The starting design was a nanobody of 125 residues, modelled against a DUF2442 domain-containing protein from Gammaproteobacteria. Residues are numbered sequentially along each chain, not by an antibody scheme.

Target sequence: MVITVKAAKYLENYRLSLVFDSGESGHVDLQDLVFKYDAASPLRDINYFKTFRLDEWATVIWDCGFDVSPETLYERATGKRVNWLQ

Starting design: QVQLQESGGGLVQPGGSLRLSCAASGFTVSRAIMGWFRQAPGKEREFVAASSVRRGRTNYADSVKGRFTISTDNAKNTVYLQMNSLNSGDTAVYYCAAIVGVDFSNLEKPPYDYWGQGTQVTVSS

Predicted complex (target, then binder):
Amino acid sequence: MVITVKAAKYLENYRLSLVFDSGESGHVDLQDLVFKYDAASPLRDINYFKTFRLDEWATVIWDCGFDVSPETLYERATGKRVNWLQ
Amino acid sequence: QVQLQESGGGLVQPGGSLRLSCAASGFTVSRAIMGWFRQAPGKEREFVAASSVRRGRTNYADSVKGRFTISTDNAKNTVYLQMNSLNSGDTAVYYCAAIVGVDFSNLEKPPYDYWGQGTQVTVSS
Repeated sequence: MVITVKAAKYLENYRLSLVFDSGESGHVDLQDLVFKYDAASPLRDINYFKTFRLDEWATVIWDCGFDVSPETLYERATGKRVNWLQ
Repeated sequence: QVQLQESGGGLVQPGGSLRLSCAASGFTVSRAIMGWFRQAPGKEREFVAASSVRRGRTNYADSVKGRFTISTDNAKNTVYLQMNSLNSGDTAVYYCAAIVGVDFSNLEKPPYDYWGQGTQVTVSS
């Protein structure tokens, strides 16, 4: 993985403030993902949404098993694309 | 731009084996949920198998457990479906599918976002 999440903080509603290992930071709104998938339905409760954590993969995950990849978070937070060519 | 390209389909005798391949571009298969679905003539598309390499998860439809194996080659950005002990009920167009950007504990139920064009597998007597 080229991009990882170093820090994540709750802002409001379904939004997080993120800092990446690149030094870049930004805000993301995850509402569309939370409501797109039945597997993410526990997150629709804001109190549950706030229980996110960073795991050993340096990505945002919830105990129900739903996660959002660091590259998706980066692209949404910064407006930049991740280059996966290695 | 995400693209998925299946290959490896063909005609096989009952009891035979085939390996399907799905070459992916525009994302890394080791960071995605990769799935195989199939659709026989006159039937709805059905789940076959899925894998999340990042989370170490695989799911199989009950009808293929023990006969089919999903695997990946990260260097080639390719996912495979090894199909053994094939029978007439396995005749279908097989589709590779992907979910990129999120992961789940159950890989069968989510709607997949990206789809290949399919490869025909025919099991003839």

The binder sat on the target mainly through CDR3. Its G101 and D103 formed backbone hydrogen bonds with target S69 and D67, while V102, F104 and P111 packed around target Y37. Binder D113 hydrogen-bonded to that tyrosine and formed a salt bridge with target K36. From CDR1, R31 paired with target E71, and from CDR2, R54 and R55 reached acidic residues on the target's strands. All structures and outcomes described here were computed, and none was measured in an assay.

## Trial 1: V102H

In silico, the V102H variant's affinity fell far below that of the starting design. Binder V102 had packed against target L33, Y37, F66 and V68, whereas the variant could not be placed reliably. The larger, polar histidine probably fitted this hydrophobic pocket poorly.

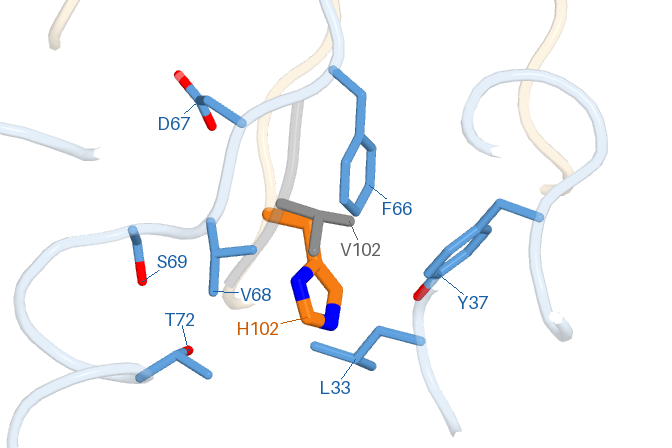
V102H near target L33, Y37, F66 and V68, with the old side chain gray, the new one orange and target residues blue. These views use one predicted model apiece and draw its polar contacts as dashes; the text follows the consensus of the predictions, so the two can differ.

## Trial 2: R54S/D103W

For R54S/D103W, the predicted result was a large loss of binding. Both binder residues had engaged target D67, R54 through a salt bridge and D103 through its backbone, and no dependable complex emerged without them. Tryptophan removed a negative charge close to D67 but added bulk, while serine gave up the salt bridge. Their effects could not be separated.

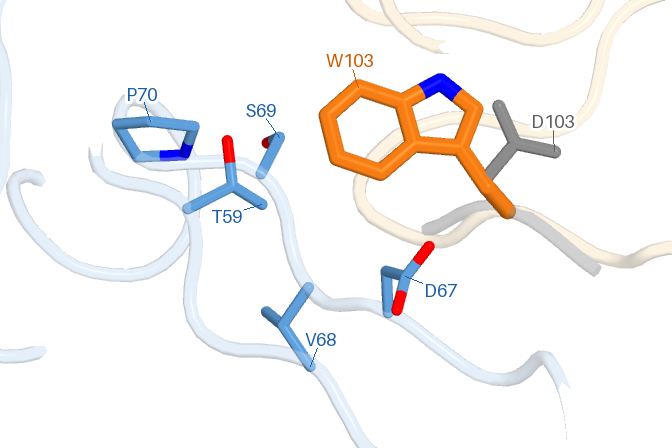
D103W with target T59, D67, V68, S69 and P70.

## Trial 3: G101Q/D103L

The G101Q/D103L variant was expected to lose much of its affinity. The original binder residues had hydrogen-bonded through their backbones to target S69 and D67, and the variant's position was uncertain. A side chain in place of glycine may have obstructed this close approach, although the leucine could also have been responsible.

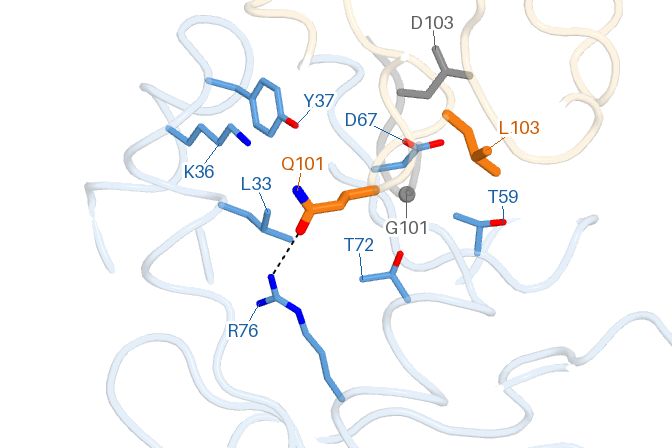
G101Q/D103L with target residues including Y37, T59, D67 and T72.

## Trial 4: F104Y

The F104Y variant showed better predicted binding than the starting design. Like phenylalanine, the tyrosine in CDR3 packed against target Y37, A39 and F66. Elsewhere, binder I99 gained contact with target Y37, and binder P111 with target K36. The added hydroxyl made no identified hydrogen bond, so the benefit may have come from a subtle resettling of the loop. F104Y was carried forward.

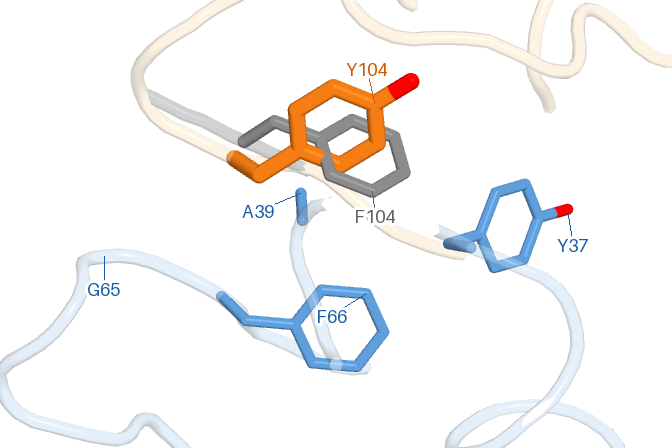
F104Y with target Y37, A39, G65 and F66.

## Trial 5: R31K/V102I

The computed affinity of R31K/V102I declined sharply relative to the best design so far. Binder R31 had paired with target E71, and V102 had rested against target Y37, F66 and V68, but the variant yielded no reliable arrangement. Lysine kept the charge with a different reach, and isoleucine added a single carbon. Either conservative change might have disturbed the fit.

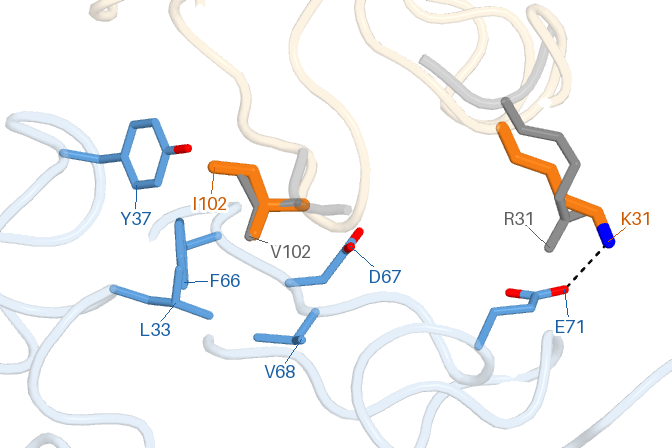
R31K/V102I with target E71, L33, Y37, F66 and V68.

## Trial 6: V102I/N106D

With V102I/N106D, the prediction was again a large loss of binding. Binder N106 had no persistent target contact, whereas V102 lay in the hydrophobic pocket, and the variant could not be docked with confidence. V102I was common to this trial and the previous one, which suggested crowding of the pocket without isolating it as the cause.

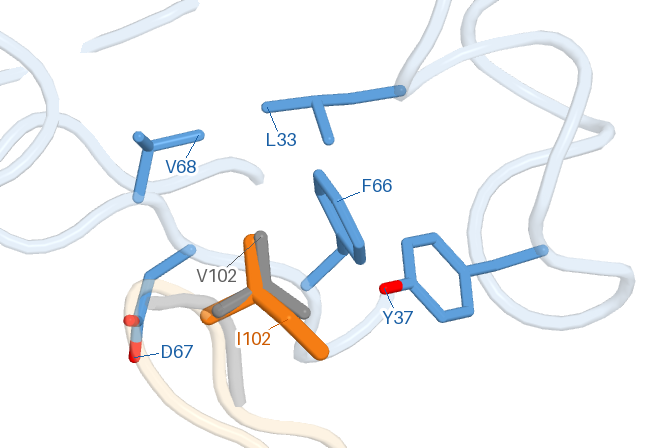
V102I with target L33, Y37, F66, D67 and V68.

## Trial 7: R54L

R54L was predicted to cost the binder a great deal of affinity. The CDR2 arginine had formed a salt bridge with target D67, and with leucine the binding mode was unresolved. Since neither leucine nor the earlier serine could pair with a carboxylate, the positive charge was probably important here.

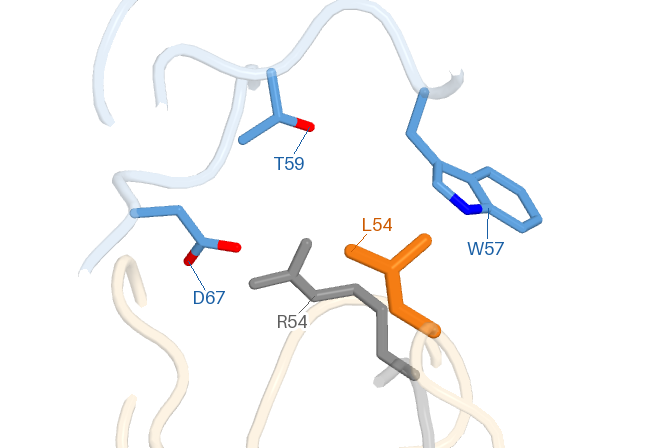
R54L with target W57, T59 and D67.

## Trial 8: R55E

The R55E variant showed far poorer binding in the model. Binder R55 had bridged target D55 and D67, and the variant found no convincing placement. Glutamate removed that attraction and presumably added repulsion from the acidic patch.

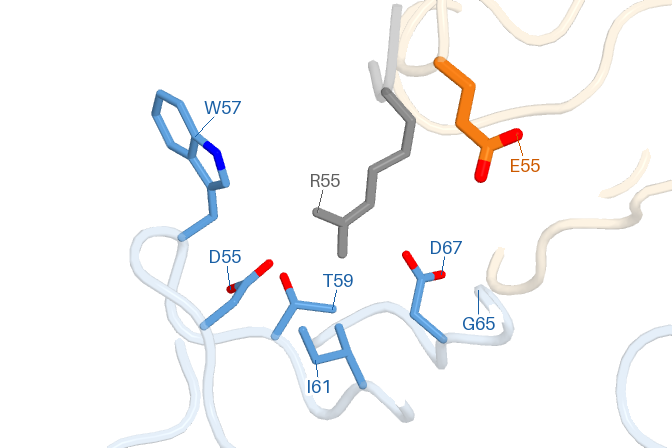
Binder swap R55E with target D55, W57, T59, I61 and D67.

## Trial 9: P111L

In silico, affinity dropped steeply with P111L. The CDR3 proline had packed against target K36 and Y37, on a helix and its adjoining loop, and the leucine variant gave no trustworthy complex. Leucine is also hydrophobic, so what was missing may have been proline's compact shape or its restraint on the backbone.

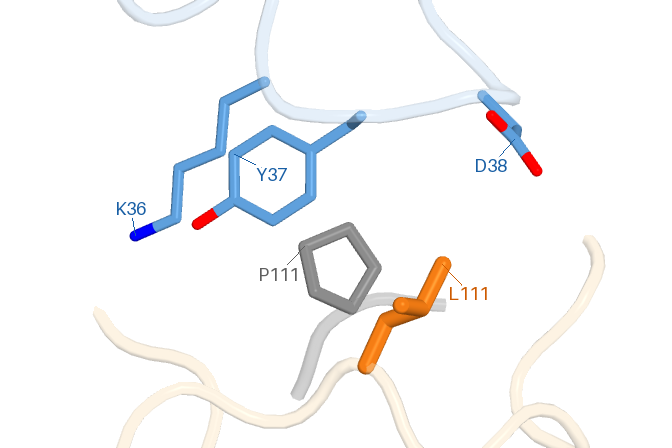
P111L with target K36, Y37 and D38.

## Trial 10: N106D

For N106D alone, the predicted result was a large gain over the best design so far. Neither asparagine nor aspartate made steady contact with the target, but new interactions appeared elsewhere. Binder R57 hydrogen-bonded to the backbone of target G65, binder D103 added a backbone hydrogen bond to target D67, and binder P110 packed against target D38.

The swap therefore seemed to act indirectly, perhaps by altering the conformation of CDR3, and it was retained. The result also implicated V102I in the loss in trial 6, since that swap alone distinguished the two variants.

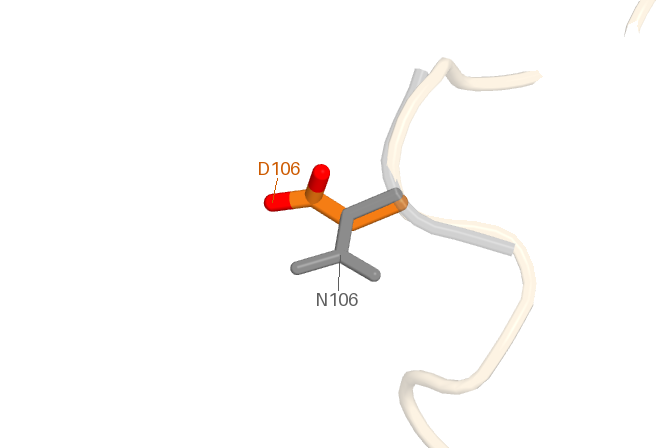
N106D, with no target residue near enough to be drawn.

## Trial 11: Y104L

The Y104L variant was expected to lose affinity by a wide margin. Leucine still touched target Y37, A39 and F66, as tyrosine had. However, binder R57 lost its bond to target G65, and binder K109 lost its packing against target D38 and A39. A broad aromatic ring may have supported the surrounding interface in a way that leucine could not.

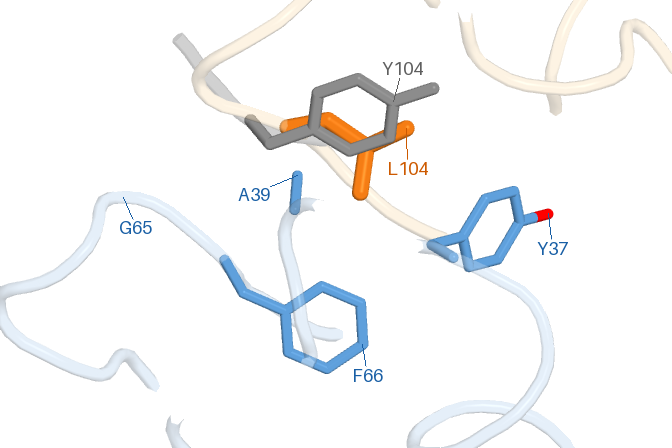
Y104L with target Y37, A39, G65 and F66.

## Trial 12: R55T

The R55T variant showed much weaker predicted binding. Threonine could not replace the arginine's salt bridges to target D55 and D67, and the complex was left poorly defined. Because this swap was neutral, repulsion was unlikely to be the whole explanation for R55E. The site appeared to need a long, positive side chain.

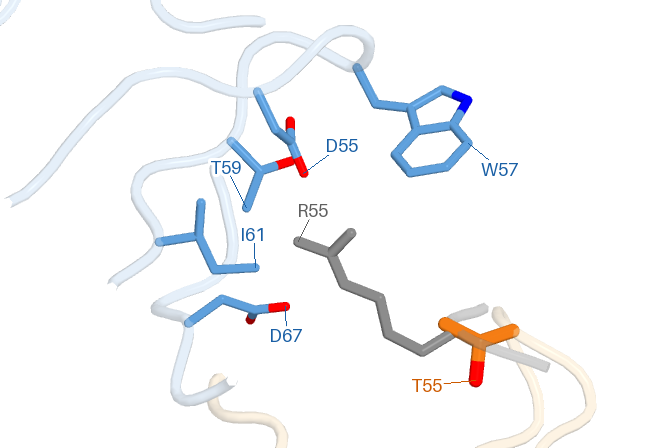
R55T laid onto the earlier design's pose, with target D55, W57, T59, I61 and D67.

## Trial 13: P111T

The modelled affinity of P111T fell well below that of the best design so far. Proline had packed against target K36 and Y37, whereas threonine only grazed Y37. Binder R57 and K109 also lost their target contacts, consistent with a disturbance that spread beyond the swapped residue.

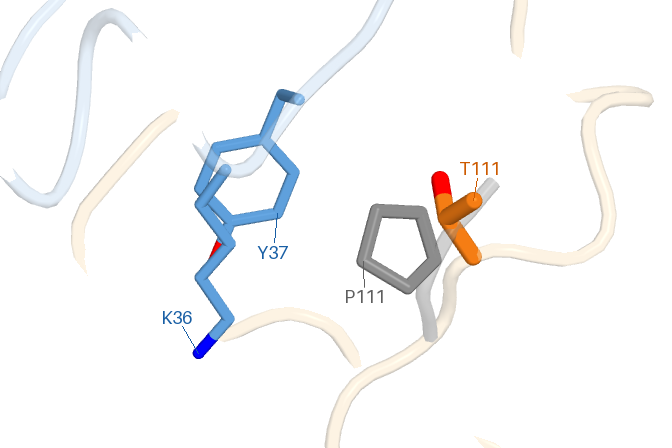
P111T with target K36 and Y37.

## Trial 14: Y104H

For Y104H, the computed result was a large loss of binding. Histidine kept contact with target A39 and F66 but not Y37. Binder G101 gained a backbone hydrogen bond to target T72, while binder K109 lost its packing and P110 its backbone bond to target D38. The smaller, more polar ring apparently could not fill the role of tyrosine or phenylalanine.

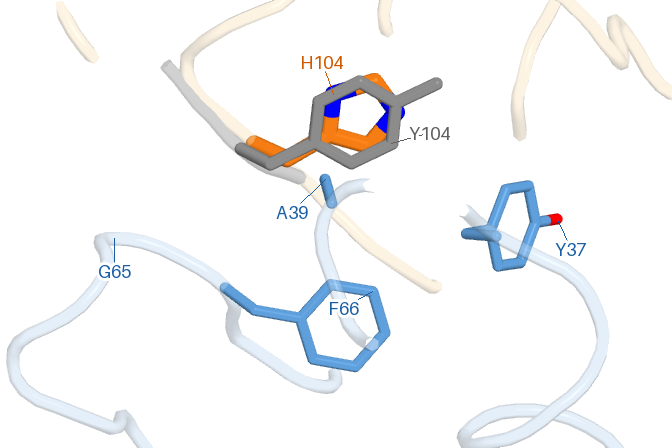
Y104H with target Y37, A39, G65 and F66.

## Trial 15: S105P/P110G

The S105P/P110G variant was predicted to gain affinity over the best design so far. Binder S105 had only brushed target C64 and G65, whereas proline packed against G65. Glycine at 110 gave up proline's packing on target D38 but kept the backbone hydrogen bond to it, and binder R57 lost its bond to target G65. Stiffening one part of CDR3 while freeing another may have improved the fit. Neither swap could be credited alone, and both were carried forward.

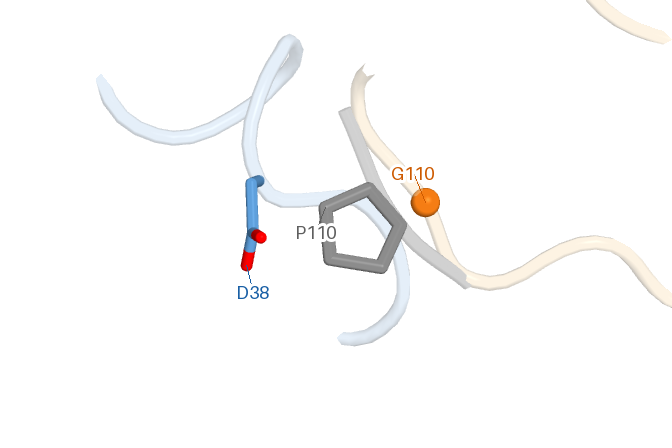
P110G with target D38.

## Trial 16: G110V/P111Y

The G110V/P111Y variant showed far poorer predicted binding. Valine lost the backbone bond that glycine had made with target D38. Tyrosine, in place of a proline packed against target K36 and Y37, made only marginal contact with Y37. The larger side chains may have displaced this stretch of CDR3, though their individual shares were unknown.

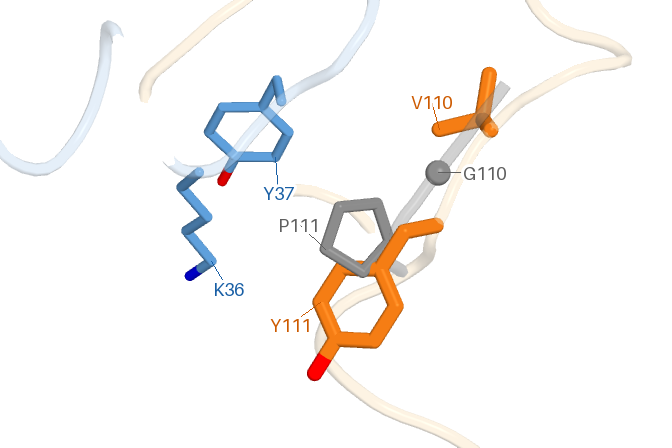
G110V/P111Y with target K36 and Y37.

## Trial 17: D103Y

In silico, the D103Y variant's affinity declined, though less severely than in the other losses. Tyrosine preserved the backbone-to-backbone bond with target D67 and packed against that residue, but the additional backbone hydrogen bond was lost. Removing a like charge beside D67 thus brought no net benefit. As with the earlier tryptophan and leucine, a bulkier residue may have suited the local backbone less well than aspartate.

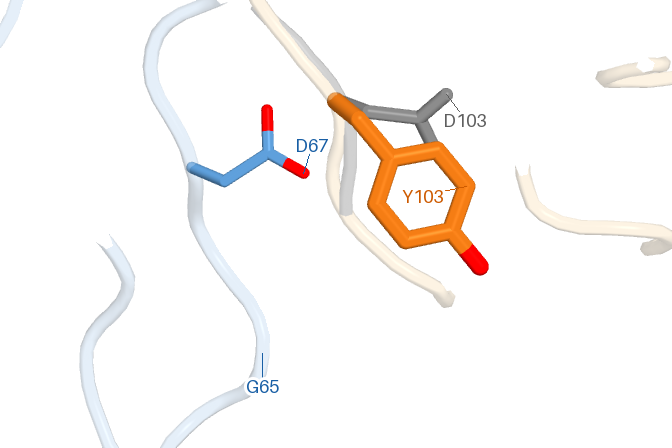
D103Y with target G65 and D67.

## Trial 18: P111L

When P111L was tried on the updated design, the predicted result was once more a large loss. This time leucine packed against target K36 and Y37, just as proline had. The contacts did not explain the outcome, leaving proline's control of the backbone as a plausible reason.

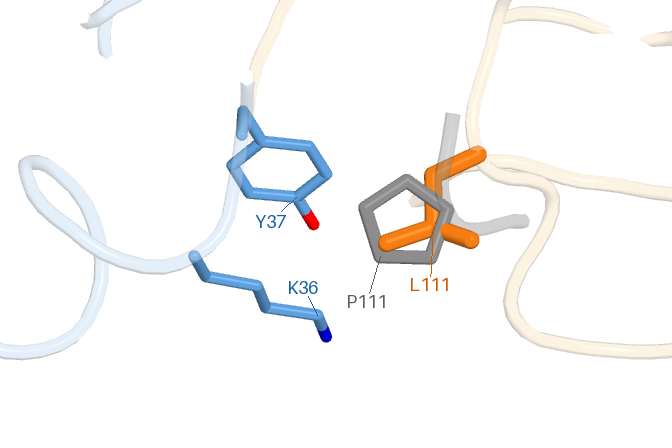
P111L with target K36 and Y37.

## Trial 19: P111I

The P111I variant was expected to lose affinity substantially. Isoleucine retained proline's contact with target Y37 but not with K36. Together with the leucine, threonine and tyrosine variants, this suggested that the position depended on proline's ring geometry more than on hydrophobicity.

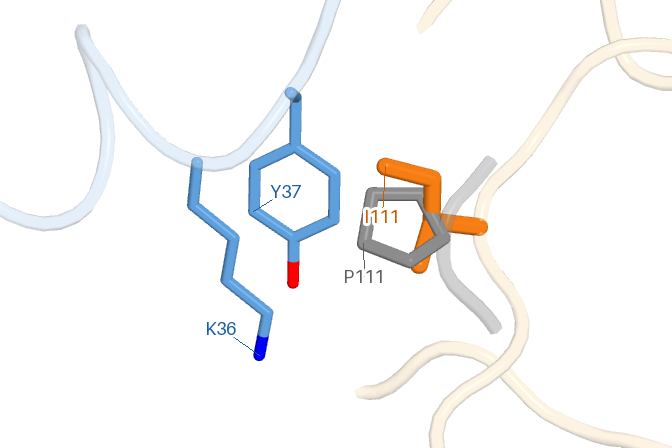
P111I with target K36 and Y37.

## What the target wanted from a binder

The best design overall came from trial 15 and carried F104Y/S105P/N106D/P110G. It had a confidently modelled interface and was predicted to bind far better than the starting design.

Final design: QVQLQESGGGLVQPGGSLRLSCAASGFTVSRAIMGWFRQAPGKEREFVAASSVRRGRTNYADSVKGRFTISTDNAKNTVYLQMNSLNSGDTAVYYCAAIVGVDYPDLEKGPYDYWGQGTQVTVSS

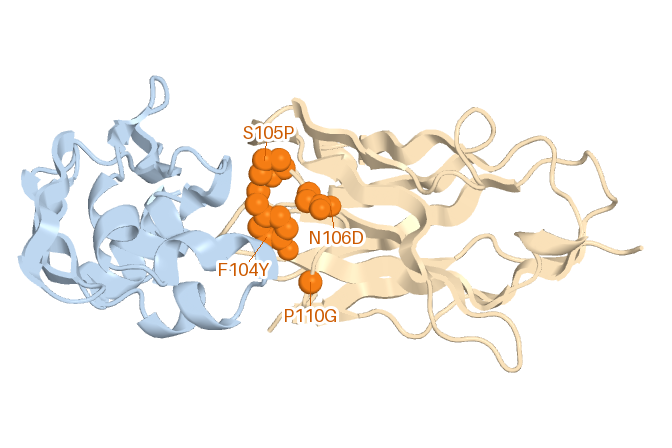
The final complex, with the target pale blue, the binder pale orange and the side chains that differ from the start as orange spheres.

The predictions favored a closely fitted CDR3 around target Y37 and F66. That meant a compact valine at binder position 102, a six-membered aromatic ring at 104, preferably tyrosine, and proline at 111, with I99 and D113 also engaging Y37. Binder G101 and D103 supplied backbone bonds to target S69 and D67. Aspartate was favored at 106 despite its lack of steady target contact, as was the combination of P105 with G110, which preserved the backbone bond to target D38.

Beside this core, the acidic target residues D55 and D67 favored arginines at binder positions 54 and 55. Binder R31 remained paired with target E71, although its contribution was never isolated.

The predictions argued against neutralizing either CDR2 arginine or reversing the charge at 55, enlarging V102, placing bulky residues at 103, using leucine or histidine at 104, and replacing P111. Touching the same target residues was not sufficient, and the favored designs appeared to be those that also supported the shape of the loop.